Mutations in a nanobody designed against an MTTase N-terminal domain

The target is the MTTase N-terminal domain of tRNA-2-methylthio-N(6)-dimethylallyladenosine synthase from Citrifermentans bemidjiense: KKLYLETFGCQMNVSDSEKIVTLMKGMGYQQTQDPVDADLVLLNTCSIRATAEQRVYGHLGKFKSIKKTKPGLIIGVGGCVAQQEGEKLLKKAPFVNLVFGTHNLHLLQGMVAAAEE

The starting binder is a 126-residue nanobody (VHH): QVQLVESGGGLVQPGGSLRLSCAASGFTFDDPDVPLIGWFRQAPGQGLEAVAAIFRRRSRTYYADSVKGRFTISRDNSKNTLYLQMNSLRAEDTAVYYCAALKRLGSPGFRFRSYWGQGTLVTVSS

Computed backbone of the complex, before any changes:
């Protein structure tokens, strides 16, 4: 299984991204640098400005297009803004399978496993 | 009012065994909106690590590689209790162990809320 992970924002997001890679490696995911190749795409972002938010939705649009050709693709969004704005994000991007925050990052394996079913 | 209460921690020598329990109230482990229940641990000076979990659908289980073959997760739905049987304990298993449940929030959107116990300390030392 392949994981594509995109990280934006502060130093804290970089540390969380390293934790994400470790957690998903425990579930048999290896990182890929190409989202077309992925079975799981995760966007880890601290989007506190309008231009950063627009970039997040641009990436989600790309993932949506990949999911059209690969319906089993799991799409997740995390980070501090995703935790605060997750309801809005899911309304704007209903193809997103999961939203996670800093407070429940350690349950990410369970969220992904639930989505894999 | 969801509550998770862990018990069964303590001091044990390497090679020993412990059984942890987690009693749940305010929801049932069979709830279709609870896709995961599990055990997590945090060693002194370390981050939180997922240890073992039961997924609601088909009662699939997950184990961290570091505990496979030594630990067994189970549940008793009639008692609304989750267990972790820990055998062949090692010093590196020393940690505070937390019971957790993941609840899916309703429509619209797929968000999760996590519930955590206060933890039970397991110390493995000679």
């Amino acid at each position: 299984k392949k994981l594509y992970l995109e990280t934006f924002g502060c130093q804290m997001n970089v540390s969380d991204s390293e934790k994400i890679v470790t957690l998903m490696k425990g579930m048999g995911y290896q990182q890929t640098q190409d989202p077309v190749d992925a079975d799981l795409v995760l966007l880890n972002t601290c989007s506190i400005r309008a231009t950063a938010e627009q970039r997040v939705y641009g990436h989600l649009g790309k993932f949506k297009s990949i999911k059209k050709t690969k319906p089993g693709l799991i799409i997740g969004v995390g980070g501090c803004v995703a935790q605060q704005e997750g309801e809005k994000l899911l309304k704007k991007a209903p193809f997103v399978n999961l939203v996670f925050g800093t407070h429940n990052l350690h349950l990410l394996q369970g969220m992904v496993a639930a989505a894999e079913e | 009012q969801v509550q998770l209460v862990e018990s069964g921690g303590g001091l044990v020598q390497p090679g020993g065994s412990l059984r942890l329990s987690c009693a749940a109230s305010g929801f049932t482990f069979d709830d279709p909106d609870v896709p995961l229940i599990g055990w997590f641990r945090q060693a002194p000076g370390q981050g939180l690590e997922a240890v073992a979990a039961i997924f609601r659908r088909r009662s699939r289980t997950y184990y961290a590689d570091s505990v496979k073959g030594r630990f067994t997760i189970s549940r008793d739905n009639s008692k609304n209790t989750l267990y972790l049987q820990m055998n062949s304990l090692r010093a590196e298993d020393t940690a505070v162990y937390y019971c957790a449940a993941l609840k899916r929030l309703g429509s619209p959107g797929f968000r999760f809320r996590s519930y955590w116990g206060q933890g039970t300390l397991v110390t493995v030392s000679s």

The target site is largely helical, with adjoining loops and strands. It includes K1, G26 and M27, a patch around E87, L90, P94 and N97, and the stretch from H106 to E117, which is rich in nonpolar residues and ends in two glutamates. Numbering is sequential along each chain and follows no antibody scheme.

All structures are computed, and every binding outcome is a prediction drawn from a modelled interface, not a measurement. Each mutant is built on and compared with the baseline, the best design up to that point.

(1) The mutant with G to L at position 109, in CDR3, probably has poorer predicted binding. Neither it nor the starting design adopts a reliable position on the target, so there are no contacts to explain the difference. The starting design remains the baseline.

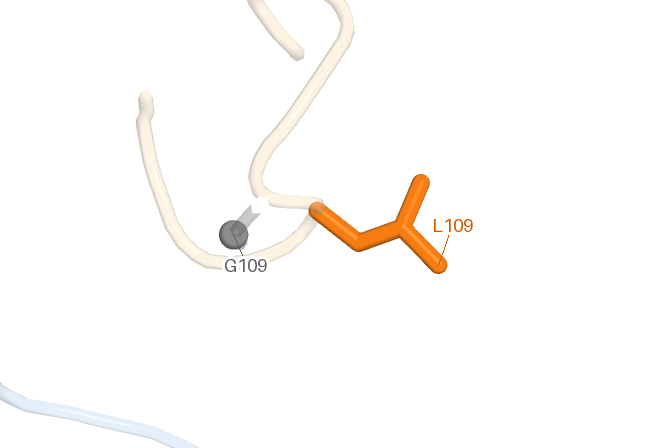
G to L at position 109, with the old binder laid onto the new pose, the old side chain gray and the new one orange; target residues, otherwise blue, are too distant to be drawn. The close-ups each come from a single predicted structure, whose polar contacts are dashed; only those that persist from model to model count as bonds in the text.

(2) The mutant with F to I at position 55, in CDR2, is predicted to bind far more tightly than the baseline. The binder now takes up a defined position, in which I55 lightly contacts target Q109 and A113. Such slight contact hardly accounts for the large gain; the smaller, branched side chain may allow a fit that the aromatic ring obstructs. This mutant becomes the baseline.

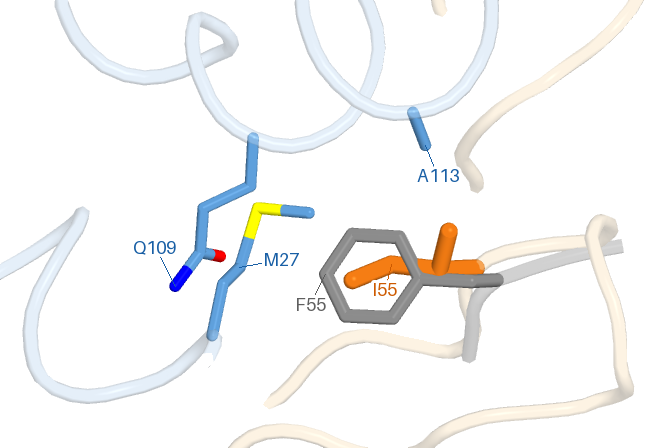
F to I at position 55, with the old binder laid onto the new pose and target M27, Q109 and A113 drawn.

(3) With K to R at position 103, in CDR3, binding is expected to stay about level. Both side chains are positive, and neither makes lasting contact with the target. Elsewhere, binder R57 trades a salt bridge with target E116 for a hydrogen bond to the backbone of target E117, among other shifts that appear to cancel. The mutation is not kept.

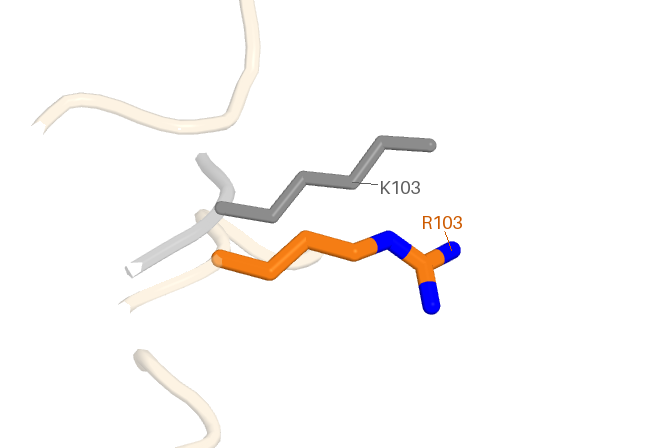
K to R at position 103, with no target residue near enough to be drawn.

(4) The mutant combining S to P at position 59 in CDR2 with R to L at 104, G to Y at 109 and F to P at 110 in CDR3 shows poorer predicted binding. Position 59 stays out of contact, and 104 still only grazes target A114. Y109 packs against target L90, which the glycine only brushes. P110 keeps the phenylalanine's contact with target N97 but loses A114 and A115. Binder R57 also loses its salt bridge with target E116, and binder W116 its packing against target L107. Reduced nonpolar contact is a plausible cause, but no single mutation can be blamed. The baseline stands.

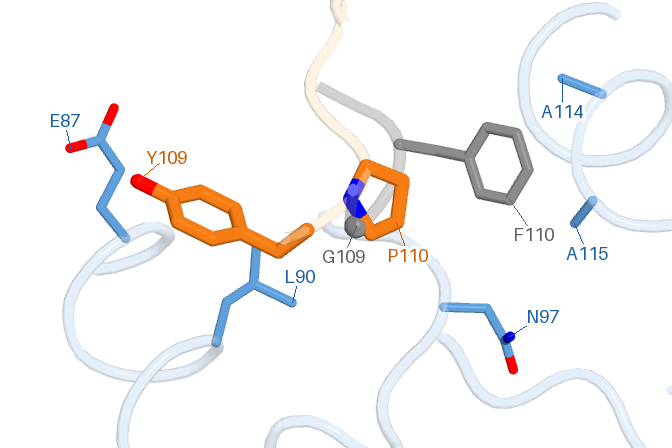
F to P at position 110 and G to Y at position 109, with target E87, L90, N97, A114 and A115.

(5) The mutant with F to L at position 110 is predicted to bind slightly more tightly than the baseline. Leucine preserves the packing against target A114 and A115, while packing against target N97 gives way to a hydrogen bond between the two backbones. Binder R60 also gains a hydrogen bond to the backbone of target M27. A smaller hydrophobic side chain may cover the alanines while letting the main chain settle closer. The mutation is carried forward.

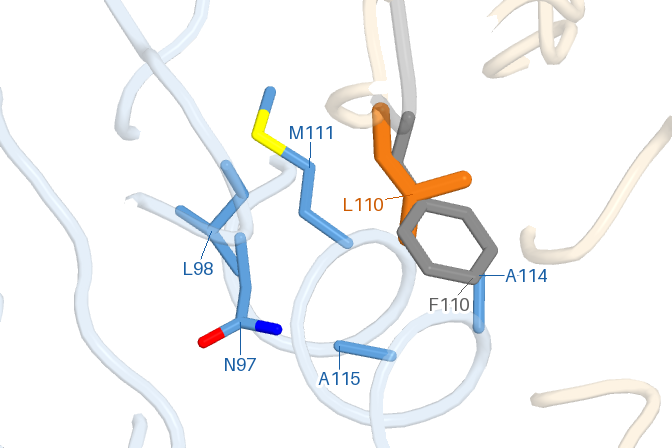
F to L at position 110, with target N97, L98, M111, A114 and A115.

(6) With R to L at position 104 alone, binding is expected to increase. The arginine only grazes target A114, and the leucine has no consistent target contact. Binder R56 gains a salt bridge with target E117, while binder R57 loses its contacts with target A113 and E116. These exchanges do not clearly explain the gain, which may arise indirectly through the shape of CDR3. L104 joins the baseline.

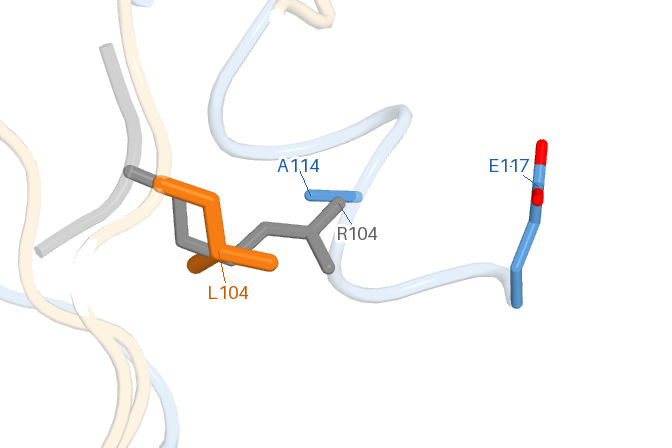
R to L at position 104, with target A114 and E117.

(7) The mutant with Y to E at position 62, in CDR2, shows poorer predicted binding. The tyrosine lies against target G26 and Q109, which glutamate scarcely reaches. A broad ring probably covers the exposed backbone at a glycine better than a shorter, charged side chain can. The salt bridge from binder R56 to target E117 is among the other losses. Y62 is retained.

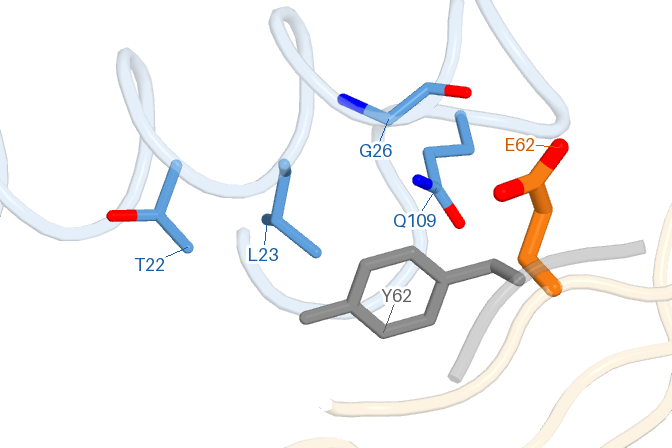
Y to E at position 62, with target T22, L23, G26 and Q109.

(8) The mutant with I to T at position 37, in CDR1, is predicted to bind about as well as the baseline. Neither residue engages the target steadily, which may be why a smaller, more polar side chain is tolerated. Contacts elsewhere shift without evident net effect, and the baseline keeps I37.

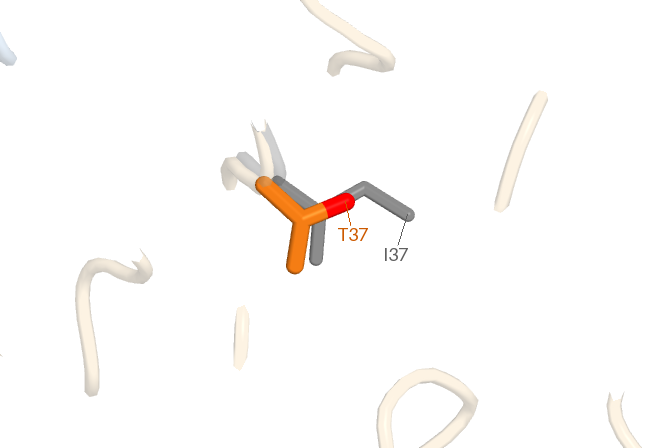
I to T at position 37, with no target residue near enough to be drawn.

(9) With S to E at position 114, in CDR3, binding is expected to stay about level. Serine just reaches target L107, whereas glutamate packs against it and forms a hydrogen bond to target H103. The cost of drawing a charged group partly out of water may offset these contacts. The mutation is set aside.

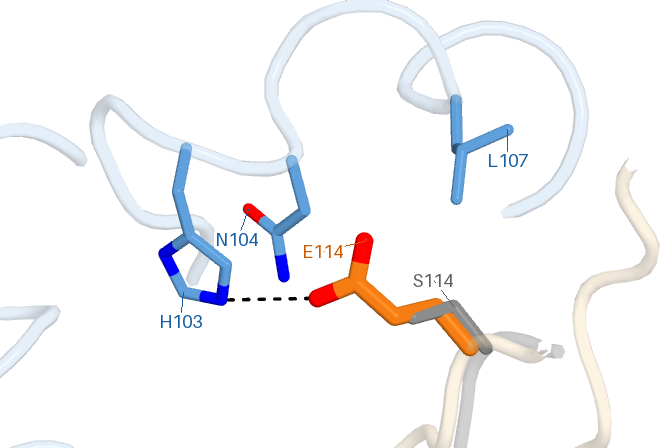
S to E at position 114, with target H103, N104 and L107.

(10) The mutant with R to E at position 111, in CDR3, shows essentially unchanged predicted binding. Arginine makes only glancing contact with target E87 and L90, and glutamate brings a like charge close to E87. The lack of a clear penalty suggests an exposed position where water screens the repulsion. R111 stays.

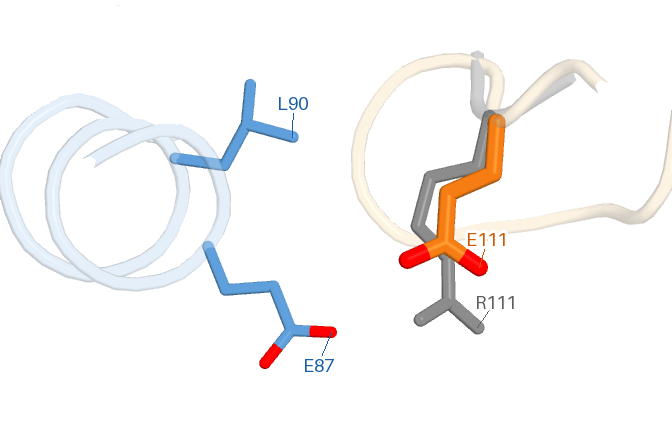
R to E at position 111, with target E87 and L90.

(11) The mutant with L to S at position 110 is predicted to bind far less tightly than the baseline. Leucine covers target A114 and A115 and makes a backbone hydrogen bond with target N97; with serine, the binder can no longer be placed reliably. Since phenylalanine and leucine both support a defined complex, hydrophobic bulk appears to matter here. L110 is retained.

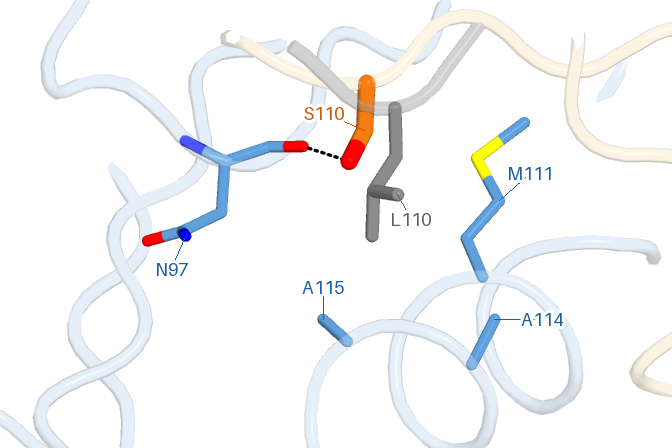
L to S at position 110, with target N97, M111, A114 and A115.

(12) With G to L at position 109, now made on the current baseline, binding is expected to stay about level. Leucine turns the glycine's faint contacts with target L90 and N97 into packing, but neighbouring binder L110 loses its backbone hydrogen bond to N97. The two effects may cancel, and the mutation is not kept.

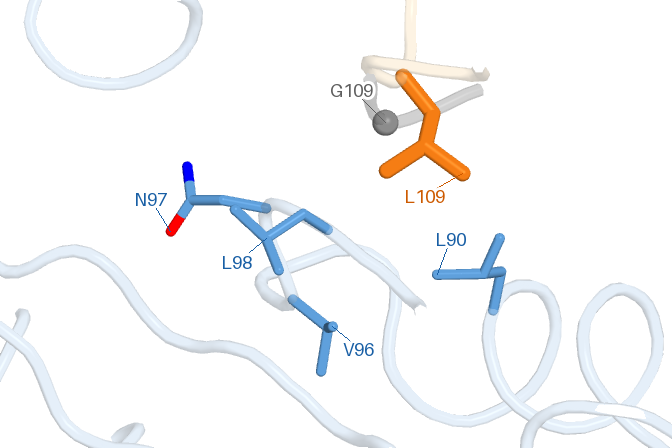
G to L at position 109, with target L90, V96, N97 and L98.

(13) The mutant with S to L at position 114 shows far poorer predicted binding, and no dependable model of the complex emerges. The serine's marginal contact with target L107 does not explain so large a loss. Glutamate is tolerated here, so leucine's hydrophobicity or branching is a likelier cause than size alone. The baseline keeps S114.

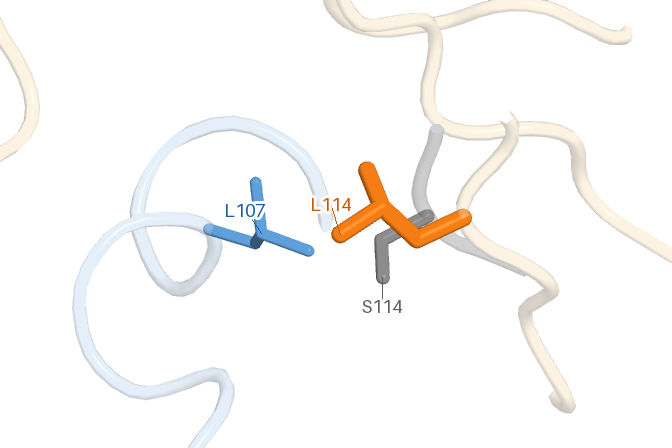
S to L at position 114, with target L107.

(14) The mutant combining L to Q at position 36 in CDR1, R to G at 56 in CDR2, and K to R at 103 and G to R at 109 in CDR3 is predicted to bind more tightly than the baseline. Q36 keeps the leucine's packing against target L107 and G110, gives up target Q109 and adds a hydrogen bond to the G110 backbone. G56 loses the arginine's packing and salt bridge with target E117, but the backbone of binder R57 now bonds to that residue. Position 103 remains out of contact. Unlike glycine, R109 lies against target L90 and P94 and forms a hydrogen bond to the L90 backbone. The new hydrogen bonds may contribute, although the gain cannot be assigned to one mutation. All four enter the baseline.

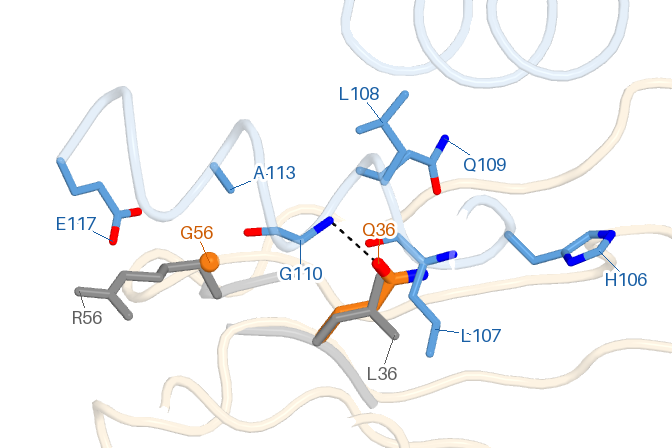
L to Q at position 36 and R to G at position 56, with target H106 through G110, A113 and E117.

(15) With R to Y at position 109, binding is expected to stay about level. Tyrosine still packs against target L90, loses target P94 and forms a hydrogen bond to target E87 in place of the L90 backbone. Binder R111 loses its salt bridge with E87. Arginine and tyrosine both offer nonpolar surface and a polar tip, which may make them interchangeable here. R109 stays.

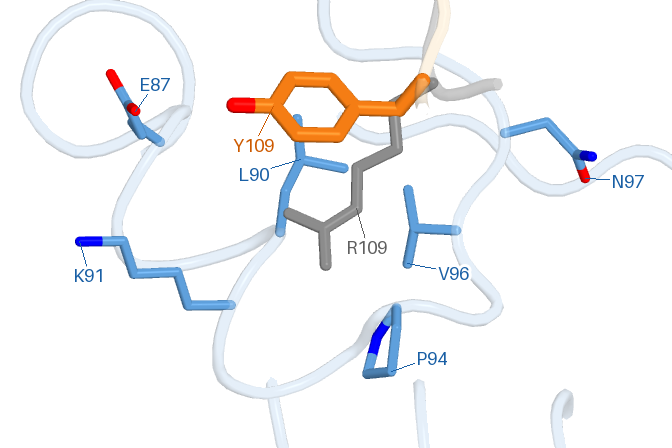
R to Y at position 109, with target E87, L90, K91, P94, V96 and N97.

The best design overall is mutant 14: QVQLVESGGGLVQPGGSLRLSCAASGFTFDDPDVPQIGWFRQAPGQGLEAVAAIIGRRSRTYYADSVKGRFTISRDNSKNTLYLQMNSLRAEDTAVYYCAALRLLGSPRLRFRSYWGQGTLVTVSS

It differs from the start by Q36, I55, G56, R103, L104, R109 and L110. Its interface is modelled with confidence, and its predicted binding is far better than that of the starting design.

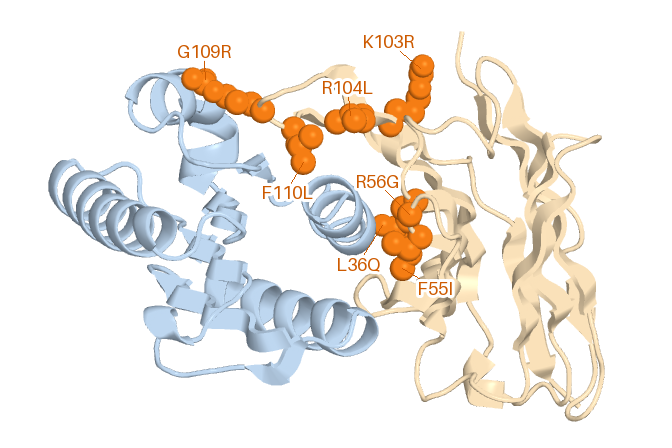
The whole final complex, with the target pale blue, the binder pale orange and the side chains that differ from the start as orange spheres.

The predictions favor a binder that covers the target from H106 to A115 with mostly hydrophobic side chains. Binder framework residues F40, L48 and W116 gather around target H106 and L107, while binder P35, Q36, A100, L102, L110 and F112 together cover target L107, G110, M111, A114 and A115. Beside them, binder I55 and Y62 meet target G26, M27 and Q109. Binder R57, R60, R109 and R111 add polar links to target E117, E116, the L90 backbone and E87, respectively, though individual salt bridges appear dispensable.

On the binder, the clearest predicted preferences are isoleucine over phenylalanine at 55, tyrosine over glutamate at 62, leucine over arginine at 104, and a sizeable hydrophobic residue at 110, with leucine slightly ahead of phenylalanine. Side chains that both pack and form hydrogen bonds appear to suit 36 and 109, although their benefit is seen only in a combined mutant. Above all, the predictions disfavor serine at 110, leucine at 114 and phenylalanine at 55.